Fitting an antibody to a core-binding domain

The core-binding (CB) domain-containing protein from Bacillaceae poses a mixed chemical problem. Its largely helical site sets charged and polar side chains beside hydrophobic ones, and a binder must compensate for the water it strips from each polar group. The binder here is an antibody Fv. All structures and effects on binding come from computation, not experiment.

Target sequence: MNFTDYLINVKNLNEVKASQYNHRLSTLKKYRIYNNEKVLSIHMLKRIKSLSKDTTKQYLRTINYHIEFLNDHNRM

Starting antibody: VH: QVQLVQSGAEVKKPGASVKVSCKASGYGFTDSIFHWVRQAPGQGLEWMGRIDLFEDTIKYAPRLQDRVTMTRDTSTSTVYMELSSLRSEDTAVYYCARNDYNNHIYWGQGTTVTVSS VL: DVVMTQSPLSLPVTLGQPASISCKSSQSLLDNEGVSELNWFQQRPGQSPRRLIYEASNRDSGVPDRFSGSGSGTDFTLKISRVEAEDVGVYYCMQYRHDPFTFGQGTRLEIK

Computed backbone of the complex, before any changes:
């Protein structure tokens, strides 16, 4: 199960929203803000705020969803 | 700034096909989901489907899935919608809309397709 | 398919007065985030649609603050606090919680 499938099938998000979350995850990794850490840090938060003031909340939610995904994947 | 420029107006006979293009300017063509929406004269809006260029997936409205095909040409930053077996009730303005991963939305100018016998 | 029902379908309003448009969905539009996945669009005469509101209550960039959206689940409202001449057009709600995406019938706003 990849992250997009997790968002659709476990979190019950629509396909468009799930795709947008997966793309934001890719952006966070591209700028080396997030690299699969399982804890949100103050340094991540600061870098996300400087990346985009208007979409900070969406990027934080993206990281939280991915941490949930990694934790669920570990249990299974 | 992102702009979407659609192909020009078309006049078709019943039973023919039409292919409408939607050219995106700016960067990030493959970062977006493109929707097609049509509007018959004096009527409301109807969602036809989407092509997700990031996930490389397509979803068609069930009413149209037998007749609609959505494609892309990355080299020209263009998405296409083709509607086959045209009927008079397919007469409409056809819009493309681009939705990016930060939930911005941009609309093409619309393409009038007239189907008449 | 989710049916979106708008009322009224025709809305004559005196310039400077408030306007209110109702939209009801046949199914809940709430997602797992507690967010209602409903857009409001404006279509001025001869123009492409323009999104005003997303997620039921968030104004899109560049949309005047006289526009506000409210509601959750199945019942939604678009309000214009003081109607201006440029607000003439047709207003559509659209749900994007369920495939296929569906629009309301539209509400035609006119100045009296």
């Amino acid at each position: 199960m990849n992250f997009t499938d997790y968002l659709i099938n476990v979190k019950n998000l629509n396909e468009v929203k799930a795709s947008q979350y997966n793309h934001r995850l890719s952006t966070l990794k591209k700028y080396r803000i997030y690299n699969n850490e399982k804890v949100l840090s103050i340094h991540m938060l600061k870098r996300i705020k400087s990346l985009s003031k208007d979409t900070t909340k969406q990027y934080l939610r993206t990281i939280n969803y991915h941490i949930e995904f990694l934790n669920d994947h570990n249990r299974m | 700034q992102v702009q979407l420029v659609q192909s020009g107006a078309e006049v078709k006979k019943p039973g023919a096909s039409v292919k409408v293009s939607c050219k995106a300017s700016g960067y990030g063509f493959t970062d977006s989901i493109f929707h097609w929406v049509r509007q018959a004269p004096g009527q409301g809006l109807e969602w036809m489907g989407r092509i997700d260029l990031f996930e490389d997936t397509i979803k068609y409205a069930p009413r149209l899935q037998d007749r609609v095909t959505m494609t892309r040409d990355t080299s020209t930053s263009t998405v296409y919608m083709e509607l086959s077996s045209l009927r008079s009730e397919d007469t409409a303005v056809y819009y493309c809309a681009r939705n990016d991963y930060n939930n911005h939305i941009y609309w093409g100018q619309g393409t009038t397709v007239t189907v008449s016998s | 398919d989710v049916v979106m029902t708008q009322s009224p379908l025709s809305l004559p309003v005196t310039l400077g007065q408030p306007a209110s448009i109702s939209c009801k969905s046949s199914q809940s539009l709430l997602d797992n985030e507690g967010v209602s996945e409903l857009n409001w669009f404006q279509q001025r005469p001869g123009q492409s649609p323009r999104r005003l509101i997303y997620e039921a209550s968030n104004r899109d960039s560049g949309v005047p603050d006289r526009f506000s959206g409210s509601g959750s689940g199945t019942d939604f409202t678009l309000k214009i606090s003081r109607v201006e001449a440029e607000d003439v057009g047709v207003y559509y709600c659209m749900q994007y919680r369920h495939d296929p995406f569906t629009f309301g019938q539209g509400t035609r706003l006119e100045i009296k």

Numbering runs sequentially along each chain, not by an antibody convention, and residues without a chain label belong to the target. At the start, the first light-chain loop faces Leu13, Lys17, Tyr21, Arg61 and Tyr65, while the heavy chain lies mainly along the helix from Glu15 to Ser26. Each mutant is built on, and compared with, the best design so far, called the template.

1. The first mutant is heavy-chain E55D + Y101T with light-chain D31G + N32T. Heavy-chain Glu55 hydrogen-bonds to Thr4 and Asn22, heavy-chain Tyr101 rests against His23 and Arg24, light-chain Asp31 pairs with Lys17, and light-chain Asn32 touches Lys11. The computed verdict is greatly reduced binding, and the template stays. The mutant cannot be placed reliably on the target, so no contacts are available to explain the loss.

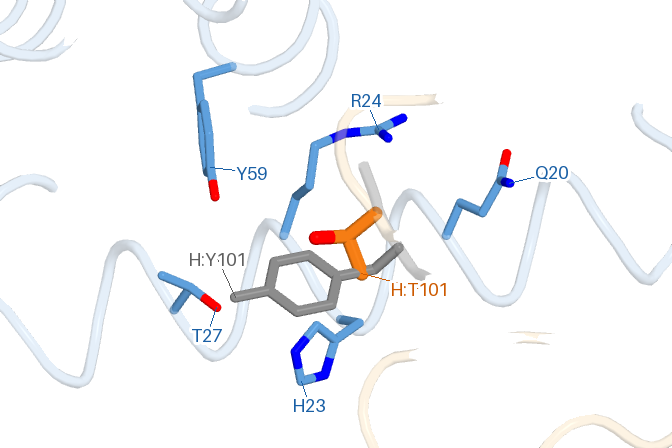
Heavy-chain Y101T near His23 and Arg24, with the old side chain gray, the new one orange and target residues blue. Here and below, any dashes link polar atoms that lie close in one sampled model; the text goes by what most predictions agree on, which may be fewer bonds.

2. Heavy-chain Y101P + light-chain V35D replaces the tyrosine lying against His23 and Arg24 and a valine that grazes Lys17. These swaps are expected to make the antibody a stronger binder, and the mutant becomes the template. Proline keeps the His23 contact and a backbone hydrogen bond to Arg24, while aspartate forms a salt bridge with Lys17. The added charge pair is a plausible cause, although neither swap is tested alone.

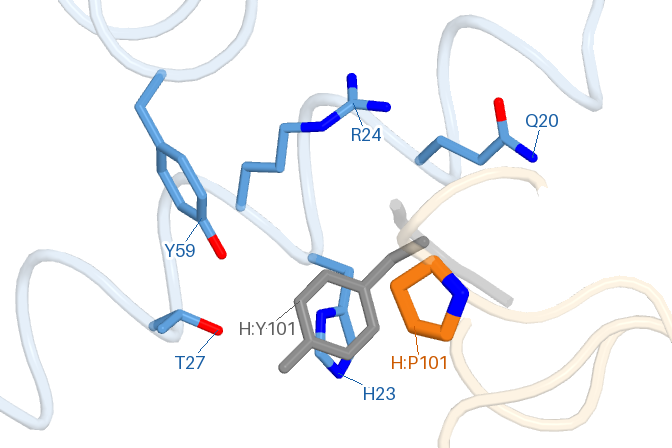
Heavy-chain Y101P beside target Gln20, His23 and Arg24.

3. Heavy-chain D31N + N99H alters residues that hydrogen-bond to His23 and Gln20, respectively. What this does to predicted binding is essentially nothing, so the template is kept. Both new side chains make the same bonds, although heavy-chain Pro101 loses its backbone bond to Arg24. One polar partner apparently stands in for another.

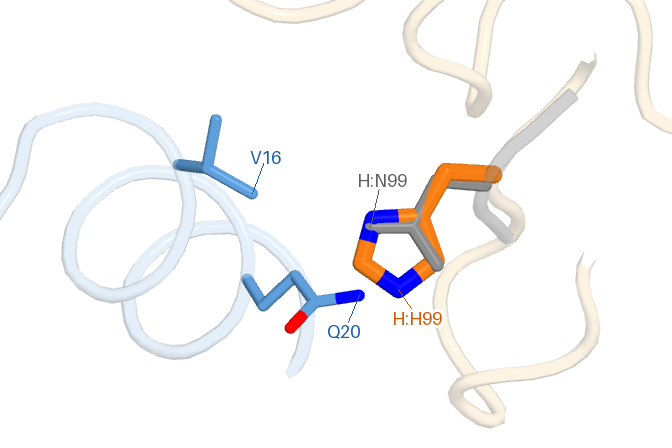
Heavy-chain N99H with target Val16 and Gln20.

4. In heavy-chain N103R + light-chain R97F, the outgoing asparagine brushes Gln20 and the outgoing arginine hydrogen-bonds to the Asn12 backbone. Compared with the template, the pair is predicted to reduce affinity and is dropped. The new arginine sits near Arg24, phenylalanine merely rests on Asn12, and heavy-chain Asn99 loses its bond to Gln20. Repulsion between positive charges and the missing hydrogen bonds may both contribute.

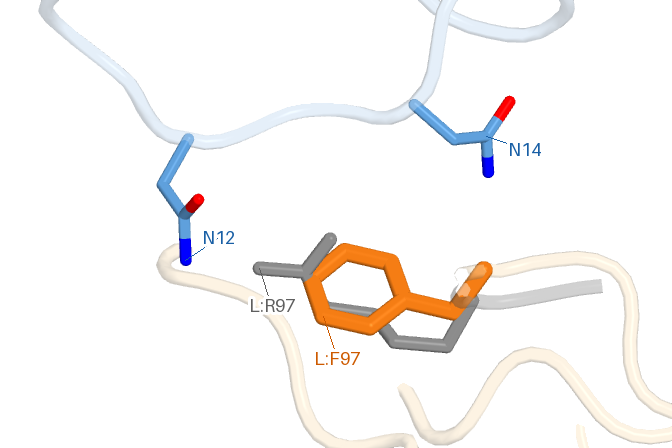
Light-chain R97F with target Asn12 and Asn14.

5. Heavy-chain R50H + light-chain D31L changes an arginine that pairs with Glu15 and covers Val16, and an aspartate that pairs with Lys17. The modelled affinity trails far behind that of the template, which stays. Histidine scarcely reaches Glu15, leucine lies against Leu13 and Lys17, and light-chain Glu33 also loses its bridge to Lys17. Nonpolar contact seems a poor replacement for these charge pairs.

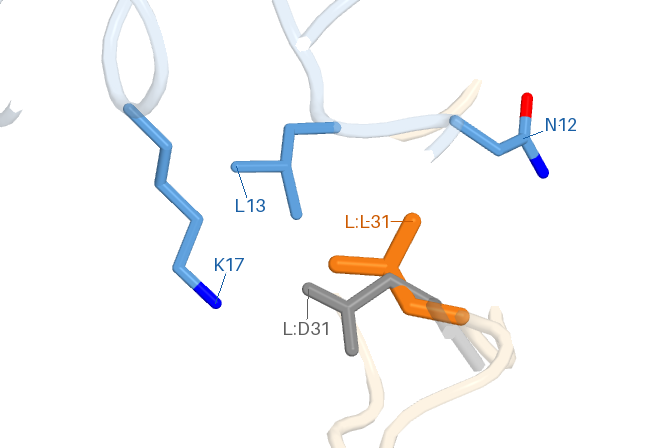
Light-chain D31L among target Asn12, Leu13 and Lys17.

6. Heavy-chain E55D + P101Y shortens the glutamate bonded to Thr4 and Asn22 and restores tyrosine where proline meets His23. In this mutant, interaction with the target is predicted to be strongly disfavoured, and neither swap is kept. Tyrosine regains its packing against Arg24, but aspartate makes no lasting contact. Being one methylene shorter, it probably cannot span the gap to the target.

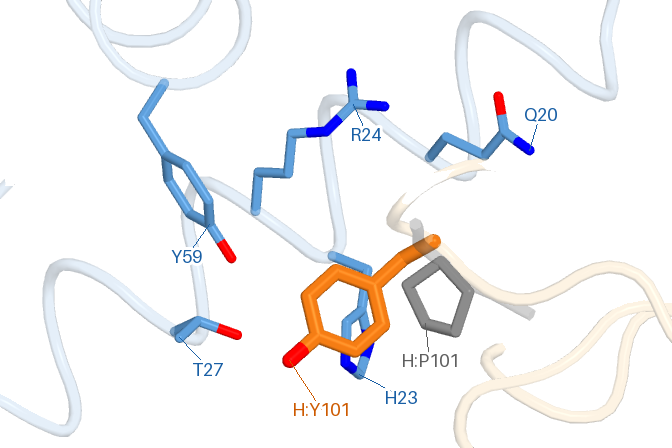
Heavy-chain P101Y beside target His23 and Arg24.

7. Heavy-chain E55M + light-chain N32G replaces that same glutamate and an asparagine bonded to the Lys11 backbone. The modelled verdict is improved binding, and this mutant becomes the template. Methionine lies across Ser19 and Asn22, and glycine makes a backbone-to-backbone hydrogen bond with Asn12, although heavy-chain bonds to Gln20 and Arg24 lapse. Methionine may supply reach without the cost of burying a charge, and glycine may let its loop settle closer.

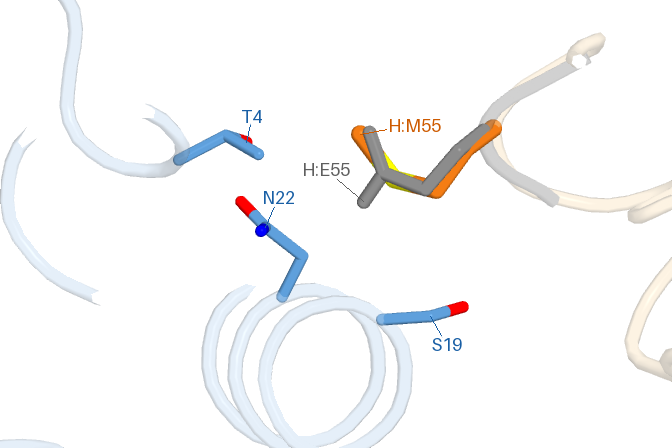
Heavy-chain E55M with target Thr4, Ser19 and Asn22.

8. Heavy-chain N99Q + N102D comes with light-chain E33D + E37L. The asparagines have little or no target contact. Both glutamates pair with Lys17, and light-chain Glu33 also bonds to Arg61, Tyr21 and Tyr65. Swapping in all four is expected to give a stronger binder, and they pass into the template. The new heavy-chain residues remain peripheral, light-chain Asp33 preserves the polar network, and light-chain Leu37 leans on Lys17. Light-chain Glu55 also loses its bridge to that lysine. Thinning a crowd of acids may help, but the contacts do not clearly explain the gain.

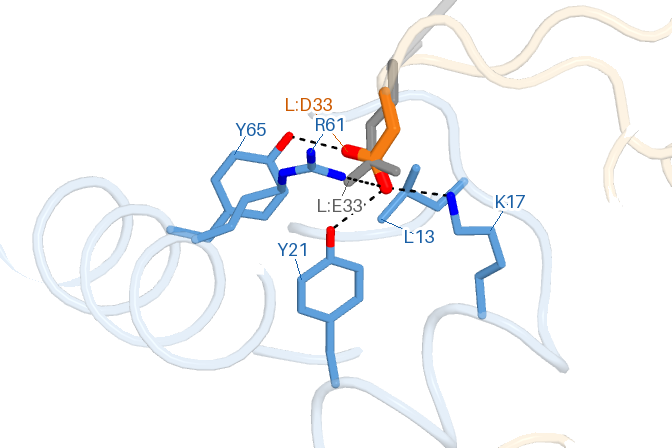
Light-chain E33D amid target Lys17, Tyr21, Arg61 and Tyr65.

9. Heavy-chain M55F + light-chain D31T exchanges the methionine on Ser19 and Asn22 and an aspartate that touches Leu13 and pairs with Lys17. What this does to computed binding is reduce it sharply, so the template stands. Phenylalanine extends the packing to Thr4 and Ala18, whereas threonine retains only Leu13. The lost salt bridge is the likelier cause, though the rigid ring may also fit badly.

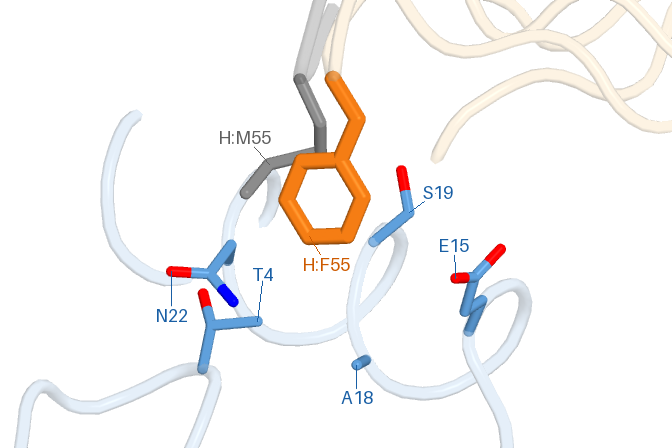
Heavy-chain M55F near target Thr4, Ala18, Ser19 and Asn22.

10. Heavy-chain D31N + P101Y changes residues touching His23, while light-chain D33V + E55Q replaces the aspartate bridging Lys17 and Arg61 and a glutamate that now only skims Lys17. Against the template, the combination is predicted to reduce affinity greatly and is set aside. Both His23 contacts survive and glutamine stays marginal, but valine touches only Lys11 and Leu13. Its inability to form salt bridges or bond to Tyr21 and Tyr65 probably dominates.

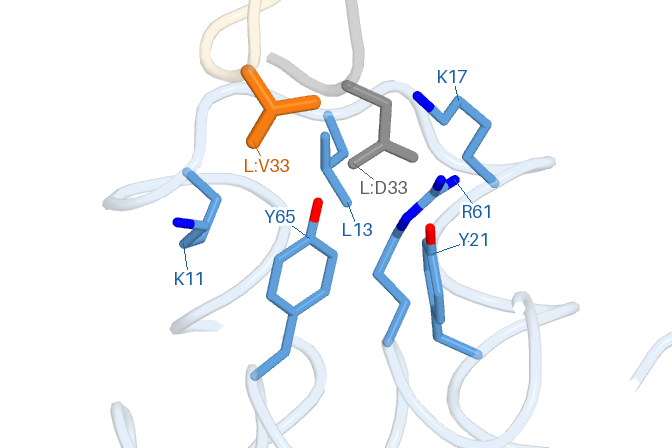
Light-chain D33V with target Lys11, Leu13, Lys17 and Arg61.

11. Heavy-chain P101Y + light-chain D33E again replaces the proline on His23 and the aspartate between Lys17 and Arg61. The predicted affinity roughly equals that of the template, which is retained. Tyrosine contacts Ser19, Gln20 and His23, and glutamate holds Lys17, Tyr21 and Tyr65 without bridging to Arg61. Unless opposing effects cancel, both swaps are tolerated, which suggests that tyrosine is not the main liability in mutants 6 and 10.

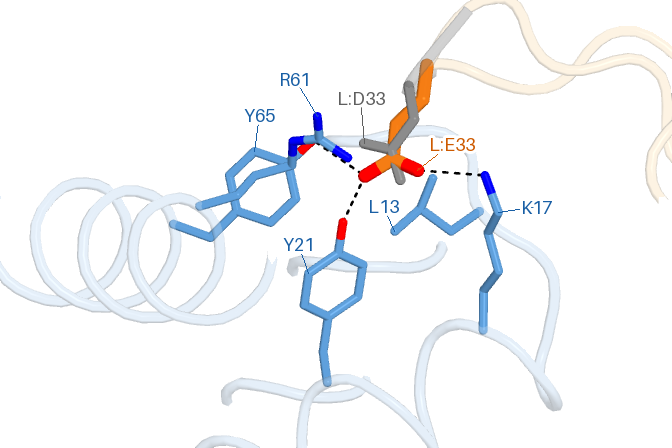
Light-chain D33E among target Lys17, Tyr21, Arg61 and Tyr65.

12. Light-chain G32L + E55W enlarges the glycine bonded to the Asn12 backbone and the glutamate at the edge of Lys17. With these swaps, interaction is expected to be disfavoured, and the template is unchanged. Leucine touches Lys11 and Asn12 without the backbone bond, tryptophan meets Lys17, and light-chain Asp33 leaves Leu13. The added bulk may push the loop out of its close fit.

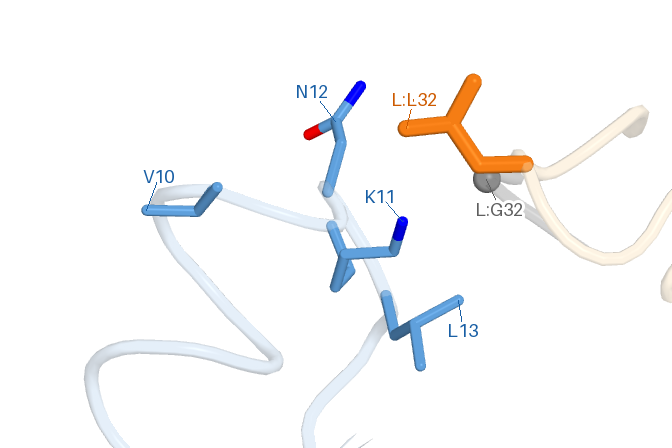
Light-chain G32L beside target Lys11, Asn12 and Leu13.

13. Heavy-chain M55D + P101Y + D102N accompanies light-chain G32N. In the template, the methionine covers Ser19 and Asn22, the proline meets His23, the aspartate has no steady partner, and the glycine bonds to Asn12. The predicted verdict is much weaker binding, and nothing is carried forward. Heavy-chain Asp55 hardly reaches Ser19, although the other new residues find contacts, including Arg24, Thr55 and Lys11. As in mutant 6, a short acid seems ill suited to this gap.

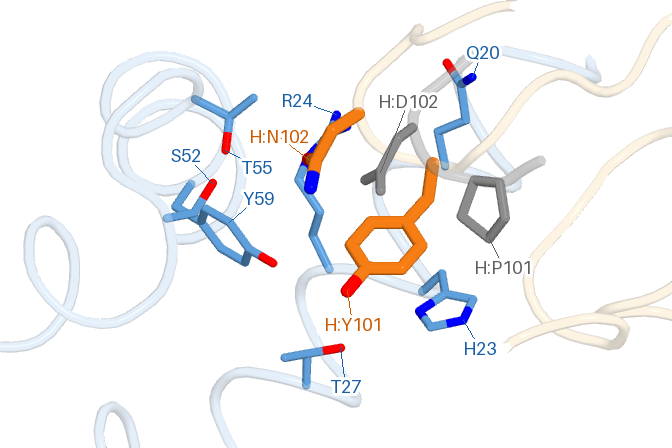
Heavy-chain P101Y + D102N near target His23, Arg24, Thr55 and Tyr59.

14. Heavy-chain R50L + M55L + P101Y with light-chain D31F replaces, in order, partners of Glu15, Ser19, His23 and Lys17. Swapping these in is expected to leave a far weaker binder, so the template remains. No dependable model of the complex emerges. The cause is therefore uncertain, though the charged residues removed are the same as in mutant 5.

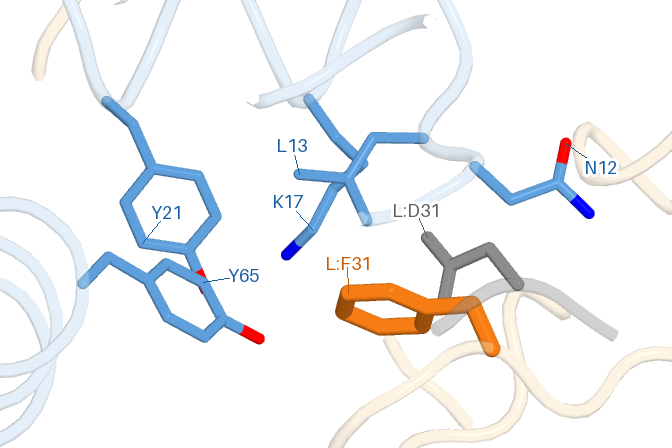
Light-chain D31F with target Asn12, Leu13 and Lys17.

15. Light-chain D33M + D35W exchanges aspartates that pair with Lys17, the former also engaging Arg61, Tyr21 and Tyr65. The effect on modelled binding is a large reduction, and the mutant is discarded. Methionine settles against Lys11, Leu13 and Tyr65, tryptophan meets Arg61, and light-chain Gly32 loses its bond to Asn12. Hydrophobic bulk apparently cannot replace negative charge at this basic patch, even with new heavy-chain hydrogen bonds elsewhere.

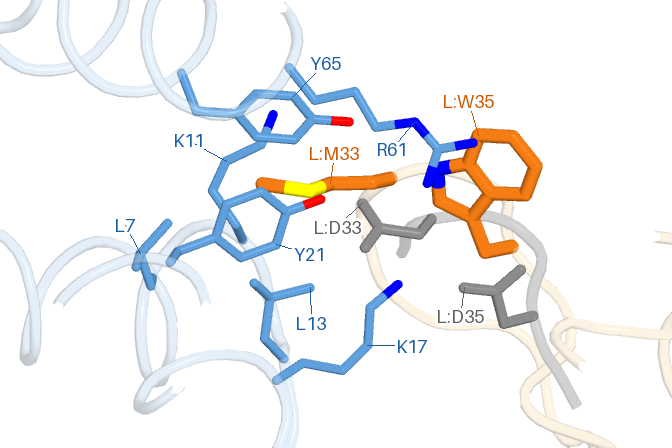
Light-chain D33M + D35W amid target Leu13, Lys17, Arg61 and Tyr65.

16. Heavy-chain D31T + F54N alters an aspartate hydrogen-bonded to His23 and a phenylalanine lying over Asn22 and His23. Relative to the template, the pair is predicted to lower affinity and is not adopted. Threonine touches His23 without bonding to it, and asparagine hydrogen-bonds to Ser19 instead. The new bonds probably fail to repay the loosened hold around His23.

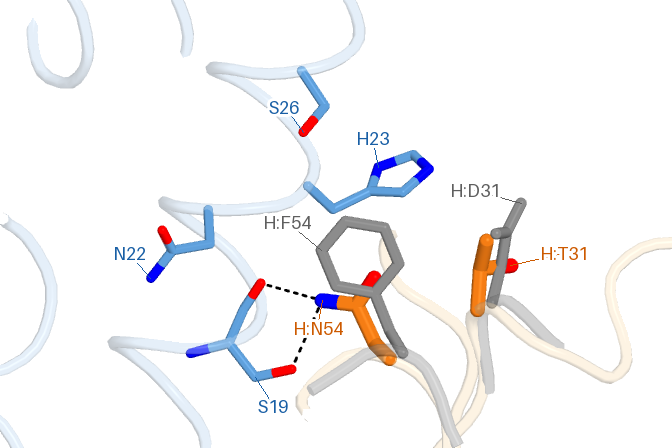
Heavy-chain D31T + F54N beside target Ser19, Asn22 and His23.

The best design is mutant 8, predicted to bind far better than the starting antibody. It carries heavy-chain E55M + N99Q + Y101P + N102D and light-chain N32G + E33D + V35D + E37L, and its interface is modelled with confidence.

Final antibody: VH: QVQLVQSGAEVKKPGASVKVSCKASGYGFTDSIFHWVRQAPGQGLEWMGRIDLFMDTIKYAPRLQDRVTMTRDTSTSTVYMELSSLRSEDTAVYYCARQDPDNHIYWGQGTTVTVSS VL: DVVMTQSPLSLPVTLGQPASISCKSSQSLLDGDGDSLLNWFQQRPGQSPRRLIYEASNRDSGVPDRFSGSGSGTDFTLKISRVEAEDVGVYYCMQYRHDPFTFGQGTRLEIK

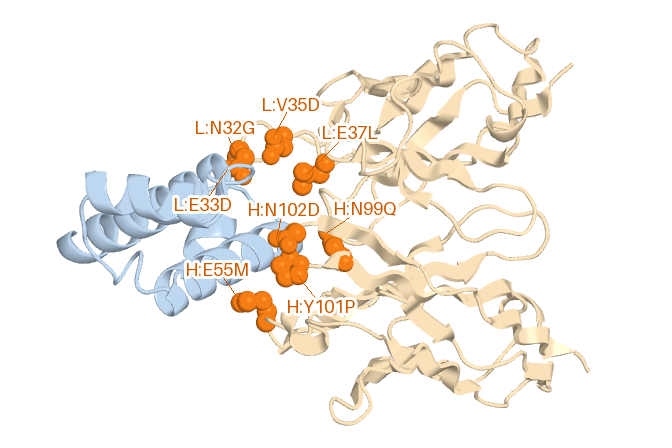
The whole final complex, with the target pale blue, the antibody pale orange and side chains that differ from the start as orange spheres.

Because every mutant combines swaps, preferences at single positions remain inferences. Above all, the predictions favour acidic side chains at light-chain positions 31, 33 and 35, facing Lys17 and Arg61. Either aspartate or glutamate appears to serve at light-chain 33, where the carboxylate also bonds to Tyr21 and Tyr65. Glycine suits light-chain 32, next to the Asn12 backbone, and light-chain 37 needs no charge.

On the heavy chain, the predictions favour arginine at 50 opposite Glu15, an aromatic ring at 54 and a hydrogen-bonding side chain at 31 around His23, and a long, flexible residue such as methionine at 55. Heavy-chain 101 appears to accept proline or tyrosine. The changes to avoid are aspartate at heavy-chain 55, positive charge near Arg24, added bulk at light-chain 32 and 55 together, and trading the central salt bridges for hydrophobic contact.